# Binder replacements against a Hymenobacter DjlA domain protein

The target was the co-chaperone DjlA N-terminal domain-containing protein from Hymenobacter.

Target sequence: MLHSLDSVACRSDGYVTEAVDEAAATIWHQQFTLLLKYLQQHPESCLRERVVWGTSAHMSTADNRAQALATFRATALDSARRAGLSSTEMVFLQKILGEVNPARLD

Starting minibinder sequence: NDNELIQVIYTLLRAALSILRSMKRSRRRRRYGGSGGSRSLILLILKFAEELAEYLYERGSISEEQYQEIKDAIHEIKEELAQ

Predicted starting complex, target first:
């Protein structure tokens, strides 16, 4: 599943990239542990950028972007703690969360 | 919850159709054949959409009827691609 989406992401442009961004952000919320572990095991993956852009775009329309970002980060860290992720996995997660920015599209 | 993943499937199918229709417009405007890269991208999108639909079906998030509808839509796109 994720391998196929990654192949699409690496070859996408324009409208297809937008669809991949939506998919990546949705999978981040619905299958968080699966996606995070995939990204850690595949440092060359095109999906990391799609997650960053997709989740940033979702927050860009929020009434309070700073609060939306804080909630997004807290939710991700809470999910990671409940899943029992290792210290190495948590460091990797923090790096991704640092790249997410609702102002990316400004 | 899984409703969002169902919407991802349909968004990707619409994206595949968009590429296909653009590819056919280019082929008609140019006398010679179209792009092989666009064909392989369409097939990758369809592969992911089918895998996601199967995943949702196996966990009980979509009915057999919905699963069959998605597979039929994928089949129709593949048929149009073969023309």
């Amino acid at each position: 599943m994720l391998h196929s989406l990654d192949s699409v992401a690496c070859r996408s442009d324009g409208y297809v990239t937008e669809a991949v961004d939506e998919a990546a952000a949705t999978i981040w919320h619905q299958q968080f542990t699966l996606l995070l572990k995939y990204l850690q095991q595949h440092p060359e993956s095109c999906l990391r950028e799609r997650v960053v852009w997709g989740t940033s775009a979702h927050m860009s329309t929020a009434d309070n972007r700073a609060q939306a970002l804080a909630t997004f980060r807290a939710t991700a860290l809470d999910s990671a703690r409940r899943a029992g992720l290792s210290s190495t996995e948590m460091v990797f997660l923090q790096k991704i969360l640092g790249e997410v920015n609702p102002a990316r599209l400004d | 919850n899984d409703n969002e993943l169902i919407q991802v499937i349909y968004t990707l199918l619409r994206a595949a159709l968009s590429i296909l229709r653009s590819m056919k417009r280019s082929r008609r405007r140019r006398r010679y054949g179209g792009s092989g890269g666009s064909r392989s991208l369409i097939l990758l999108i369809l592969k992911f959409a089918e895998e996601l639909a199967e995943y949702l079906y196996e966990r009980g998030s979509i009915s057999e009827e919905q699963y069959q509808e998605i597979k039929d839509a994928i089949h129709e796109i593949k048929e149009e691609l073969a023309q």

All structures and effects on binding were computed predictions, not measurements.

## 1. E4M+L41V+L44R+E51D

The E4M+L41V+L44R+E51D variant's predicted affinity seemed far lower than that of the baseline, the starting design. Originally, binder E4 in helix 1 hydrogen-bonded to target Q30. In helix 2, L41 met target V8, L44 met target S7 and R11, and E51 hydrogen-bonded to target S4 and the M1 backbone. The variant could not be placed reliably, and no single replacement could be blamed.

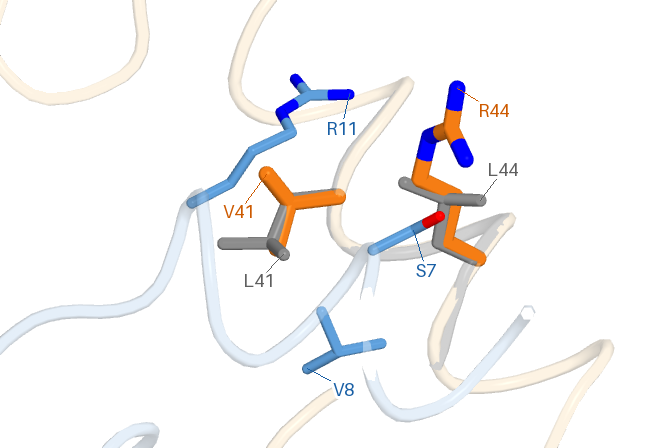
L44R and L41V are overlaid on the earlier pose near target S7, V8 and R11, with old side chains gray, new ones orange and target residues blue. The close-ups each come from a single predicted structure, whose polar contacts are dashed; the discussion ignores those that don't recur across predictions.

## 2. E4A

The E4A replacement was predicted to help binding greatly. Binder position 4 exchanged its hydrogen bond to target Q30 for packing against target E22. Binder D2 picked up Q30, and I45 reached target V16, while some helix 1 contacts lapsed. Removing a negative charge near the acidic E22 may have relieved repulsion. This variant became the baseline.

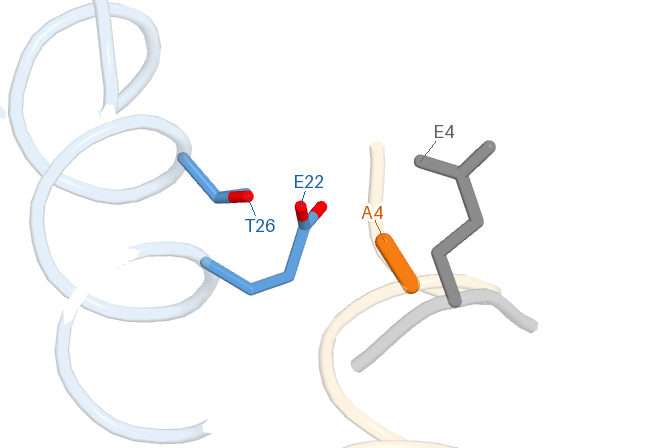
E4A is shown near target E22 and T26, with the old binder overlaid on the new pose.

## 3. L44F

The computed verdict on L44F was weaker binding. Binder L44 rested against target S7, and phenylalanine reached target R11 as well. Binder L41 and K47 also gained contacts, while T11 lost target A19. The ring may have shifted the fit, but the contacts did not clearly explain the decline. Leucine stayed.

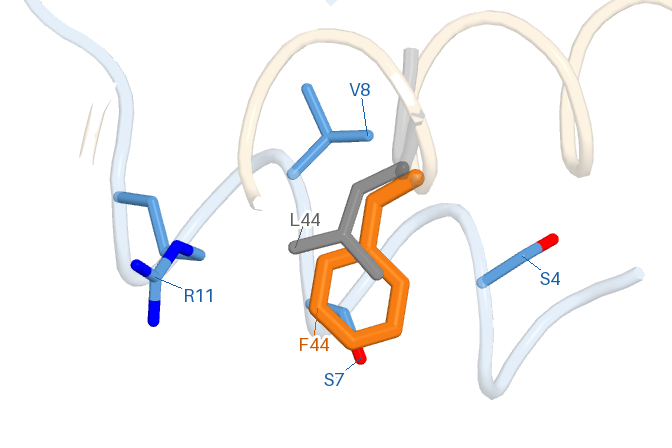
L44F is shown with target S4, S7, V8 and R11.

## 4. L12G

The modelled interface for L12G was likely about as good as the baseline's. Binder L12, in helix 1, had leaned on target A19, whereas glycine made no lasting contact. Other contacts rearranged, with binder L5 gaining target I27 and Q30. The leucine appeared dispensable, but the replacement was not kept.

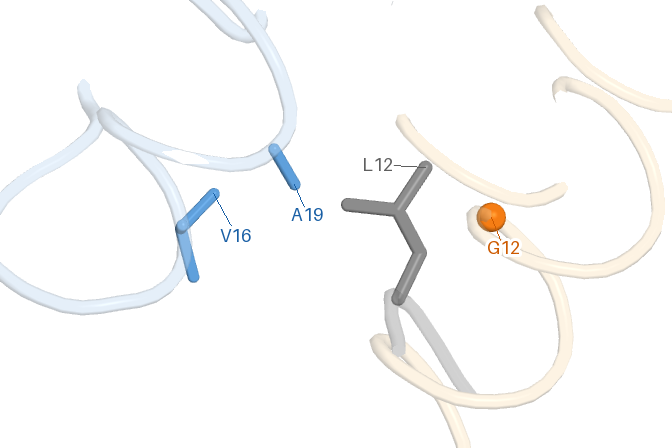
L12G is shown with target V16 and A19.

## 5. A4V+L5E+G37L+K47R

The affinity of A4V+L5E+G37L+K47R was estimated to be far below the baseline's. Binder A4 had touched target E22, and binder L5 target A23 and T26. The binder's G37 backbone had hydrogen-bonded to target R11, while K47 grazed target S4. No dependable arrangement emerged for the variant. Putting a charge into leucine's packing site was a plausible cause, though it was not tested alone.

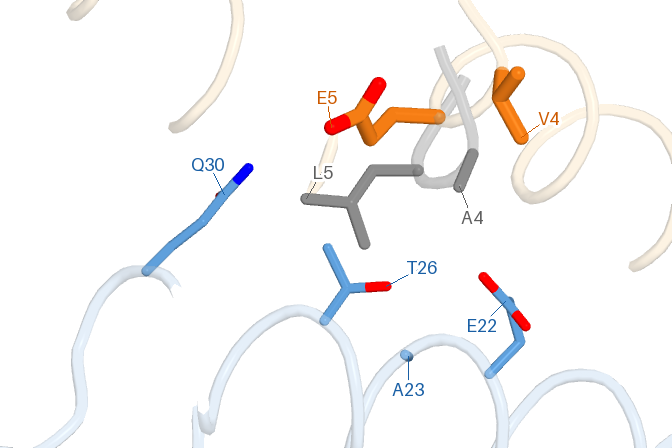
L5E and A4V are overlaid on the earlier pose near target E22, A23, T26 and Q30.

## 6. S18R

The S18R variant outperformed the baseline in predicted binding. Binder S18, in helix 1, had no consistent partner, but arginine lay against target Y15, probably because its long chain and flat, charged tip suit an aromatic ring. Binder L5 also gained target I27 and Q30, while D2 lost its bond to Q30. S18R joined E4A in the baseline.

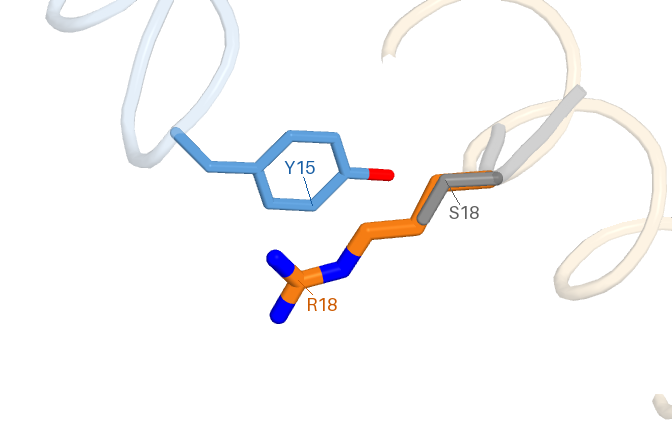
S18R is shown near target Y15, with the old binder overlaid on the new pose.

## 7. T11R

Seemingly, the T11R variant's modelled affinity was lower than the baseline's. Binder T11, in helix 1, touched target A19. Arginine kept that contact, reached target E18 and E22, and formed a salt bridge with E18. These gains did not account for the loss, a reminder that an added charge pair need not improve a design. The baseline was unchanged.

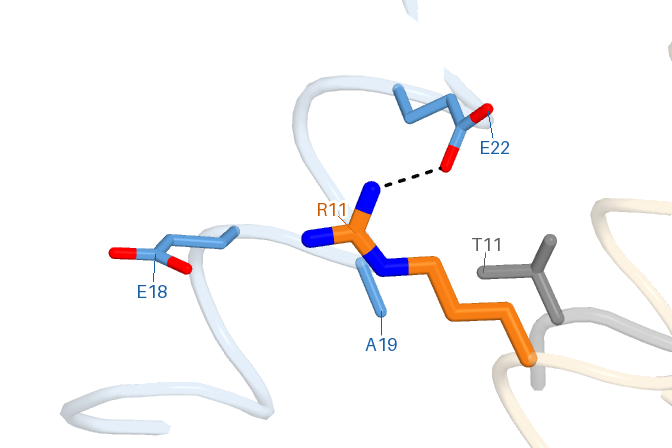
T11R is shown with target E18, A19 and E22.

## 8. R18Y

The R18Y replacement was computed to be roughly neutral for binding. Tyrosine lay against target Y15 as arginine had, although binder I19 lost its contacts with that residue. This suggested that covering the ring mattered more than carrying a positive charge. Arginine was retained.

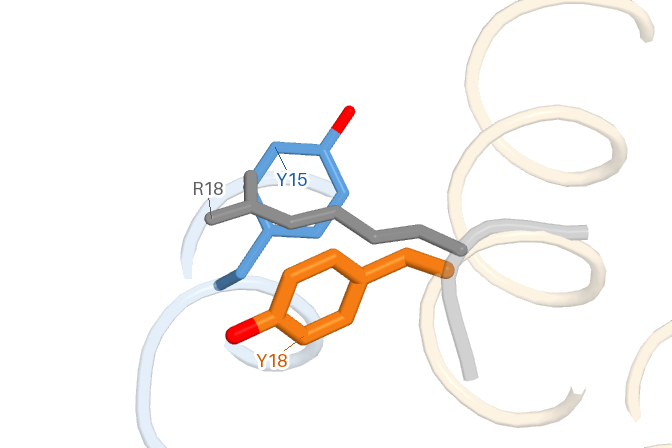
R18Y is shown with target Y15.

## 9. A15F+L41M+F48Q+E51D

For A15F+L41M+F48Q+E51D, the verdict was much weaker predicted binding. Binder F48 had nestled against target M1, S4 and L5, with E51 bonded to target S4, L41 against target V8, and A15 skimming target Y15 and A19. The variant had no trustworthy placement. Losing the aromatic ring or shortening the glutamate could have contributed, but the effects were not separable.

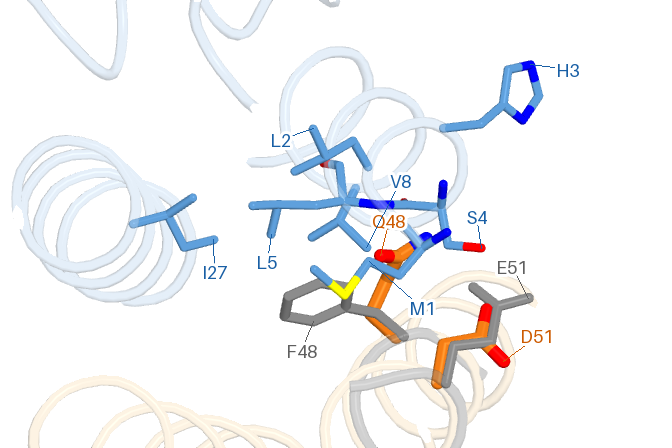
F48Q and E51D are overlaid on the earlier pose near target residues including M1, S4, L5 and V8.

## 10. E51R

The predicted interface for E51R was likely far worse than the baseline's. Binder E51 had lain against target M1 and hydrogen-bonded to target S4, and this replacement alone left the complex without a reliable geometry. Glutamate probably suited the site because it accepts hydrogen bonds and complements the partial positive charge at the start of a helix. Arginine does neither.

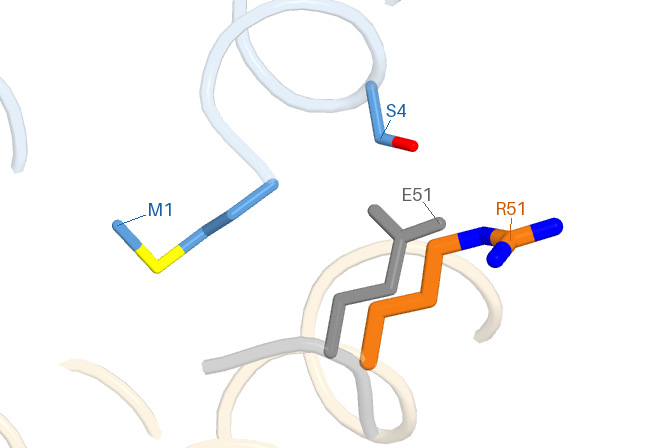
E51R is shown with target M1 and S4.

## 11. G37Q

The G37Q variant's affinity was estimated to be close to the baseline's. At this position in binder helix 2, glycine and glutamine both only brushed target R11. The added side chain apparently found nothing useful to hold, and it was not carried forward.

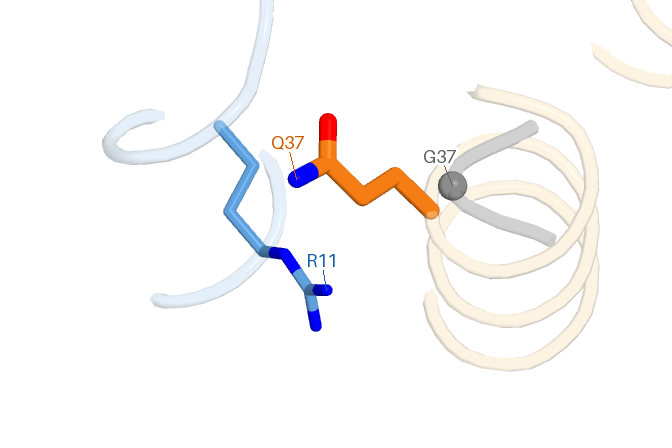
G37Q is shown with target R11.

## 12. T11R+A15V+I19L+G37K

In modelled binding, T11R+A15V+I19L+G37K outperformed the baseline. Binder V15 settled against target Y15 and V16, where alanine had made only glancing contact. Binder L19 kept isoleucine's packing on the same pair but lost the backbone hydrogen bond to Y15. Binder R11 retained target A19 and formed a salt bridge with target E22, while K37 had no regular partner.

Since T11R alone had been unfavorable, either its effect depended on its neighbors or the other replacements outweighed it. Fuller hydrophobic packing at position 15 may have helped, but no variant isolated it. All four replacements entered the baseline.

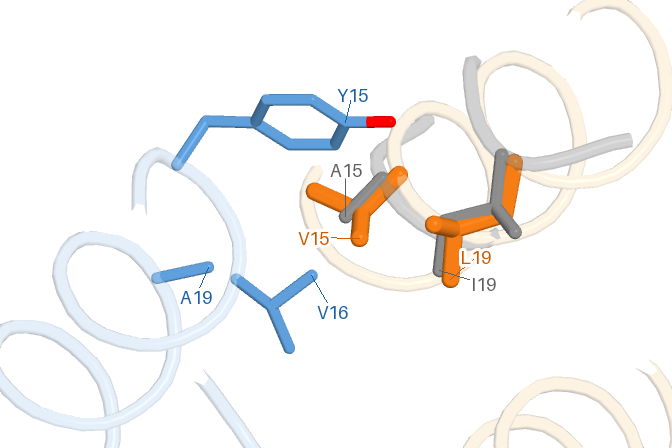
I19L and A15V are shown with target Y15, V16 and A19.

## 13. R18M+L41F+F48L+R59N

The computed affinity of R18M+L41F+F48L+R59N appeared far lower than the baseline's. Binder M18 still met target Y15, and F41 spread from target V8 to R11 and V16. Binder L48 kept target S4 and L5 but traded M1 for V8, and N59 gave up a marginal contact with target Q31. A smaller residue at 48 and a bulkier one at 41 may have unsettled helix 2, though neither was isolated here.

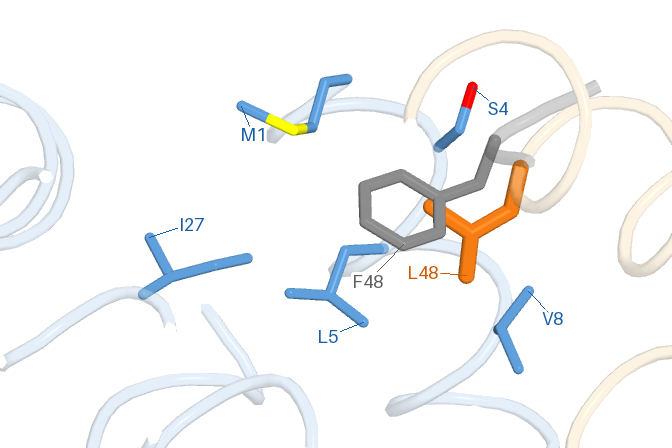
F48L is shown with target M1, S4, L5, V8 and I27.

## 14. L12V

The L12V replacement was predicted to make little difference to binding. Binder L12 by now scarcely reached target A19, and valine had no persistent contact. Together with L12G, this suggested that position 12 contributed little to the interface. The baseline kept leucine.

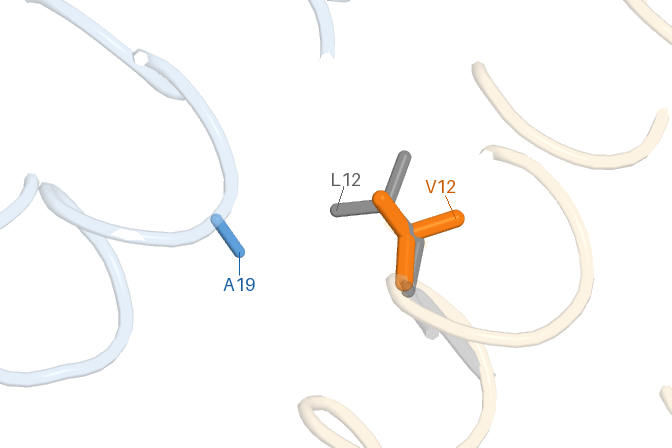
L12V is shown with target A19.

## 15. S22D

The verdict on S22D was that expected binding held steady. Binder S22, in helix 1, had no stable target contact, whereas aspartate hydrogen-bonded to target Y15. The new bond may only have repaid the cost of displacing water from the polar groups. Serine stayed.

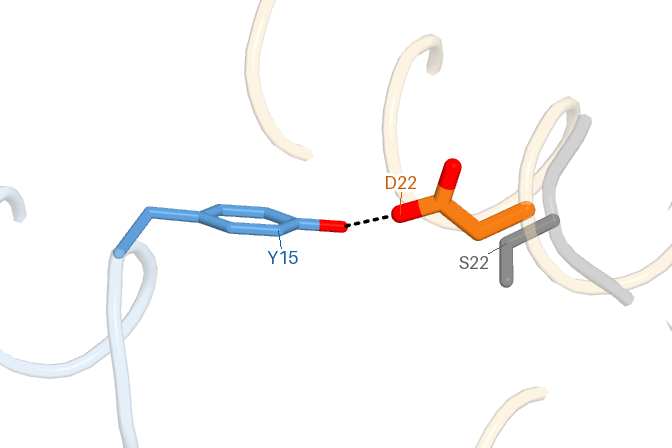
S22D is shown with target Y15.

## 16. N1D

The computed interface for N1D was likely on a par with the baseline's. At the binder's N-terminal loop, both residues hydrogen-bonded to target Q30 through the backbone, which probably explained the tolerance. Binder R11 lost its packing and salt bridge with target E22 at no evident cost, suggesting that the pairing was not essential. N1D was not adopted.

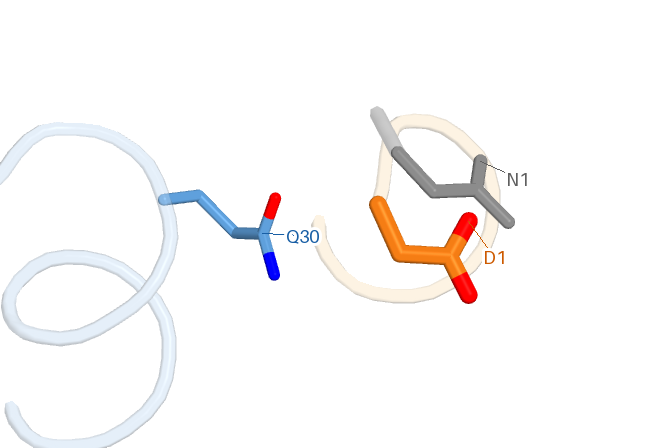
N1D is shown with target Q30.

## 17. D2M+L5N+L41K+L44F

Affinity for D2M+L5N+L41K+L44F was estimated to be far lower than the baseline's. Binder D2 had been peripheral, but binder L5 had covered target T26, I27 and Q30, L41 target V8, and L44 target S7 and R11. The variant yielded no convincing complex. Making two leucines polar may have weakened packing on both helices, and L44F had already been unfavorable alone.

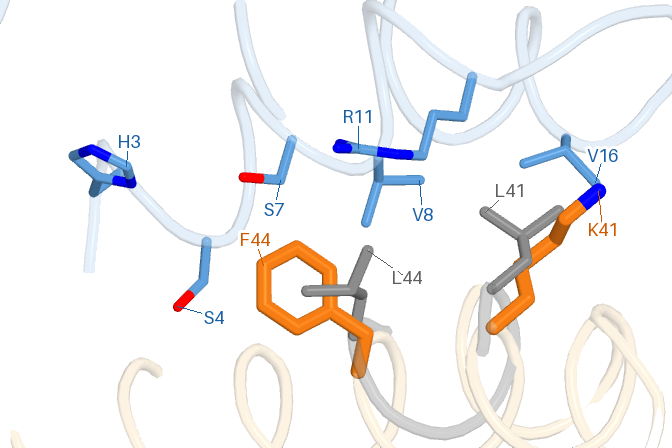
L44F and L41K are shown with target residues including S7, V8, R11 and V16.

## 18. L41W

The L41W variant underperformed the baseline by a wide margin in predicted binding. Binder L41 had fitted against target V8, whereas tryptophan lost that contact and lay against target R11. The indole was probably too large for the space beside the valine. Leucine was retained.

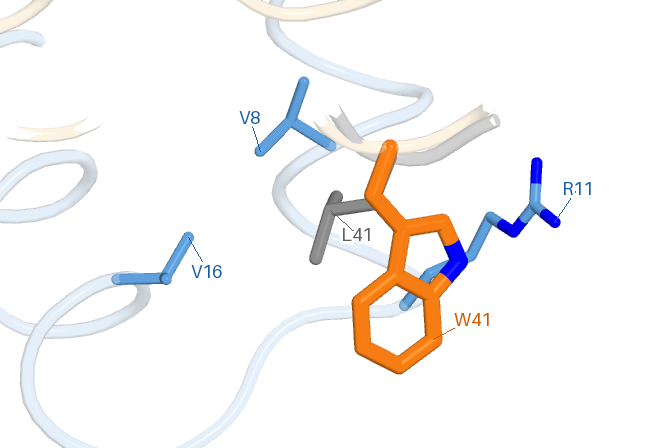
L41W is shown with target V8, R11 and V16.

## Final design

The best design was variant 12, which carried E4A+T11R+A15V+S18R+I19L+G37K relative to the start. Its predicted binding was far better than the starting design's, and its interface was modelled with confidence.

Final sequence: NDNALIQVIYRLLRVALRLLRSMKRSRRRRRYGGSGKSRSLILLILKFAEELAEYLYERGSISEEQYQEIKDAIHEIKEELAQ

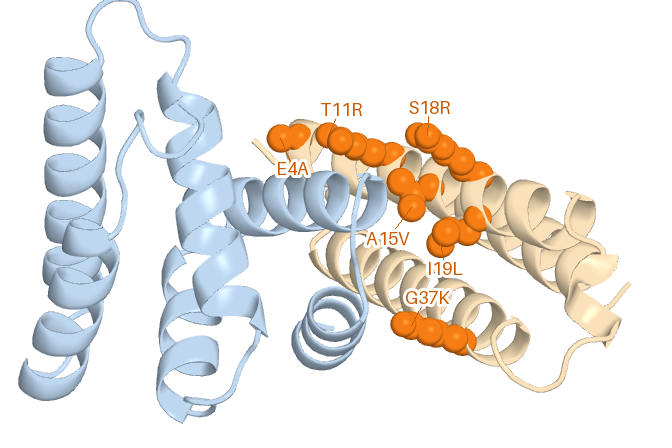
The whole final complex is shown with the target pale blue, the binder pale orange and side chains that differ from the start as orange spheres.

## What the target wanted

On binder helix 1, the predictions favored a small, uncharged residue at position 4 and a long or aromatic one at 18, against target Y15. The best design also placed hydrophobic side chains at 5 and 8, across target A23, T26 and I27, and at 15 and 19, against target Y15 and V16, although these positions were not tested singly.

On binder helix 2, they favored leucine at 41 against target V8, leucine at 44 against target S7 and R11, and glutamate at 51 beside target M1 and S4. Phenylalanine at 48 looked worth preserving, though the evidence came only from combined replacements. Binder L52 and Y55 also covered target M1 but were never varied.

Binder positions 1, 12, 22 and 37 tolerated the single replacements tried. The predictions argued against large aromatics at 41 or 44, arginine at 51 and, less certainly, polar residues at 5 or 48. Overall, they favored side chains sized to their sites, and an extra hydrogen bond or salt bridge did not by itself ensure a better design.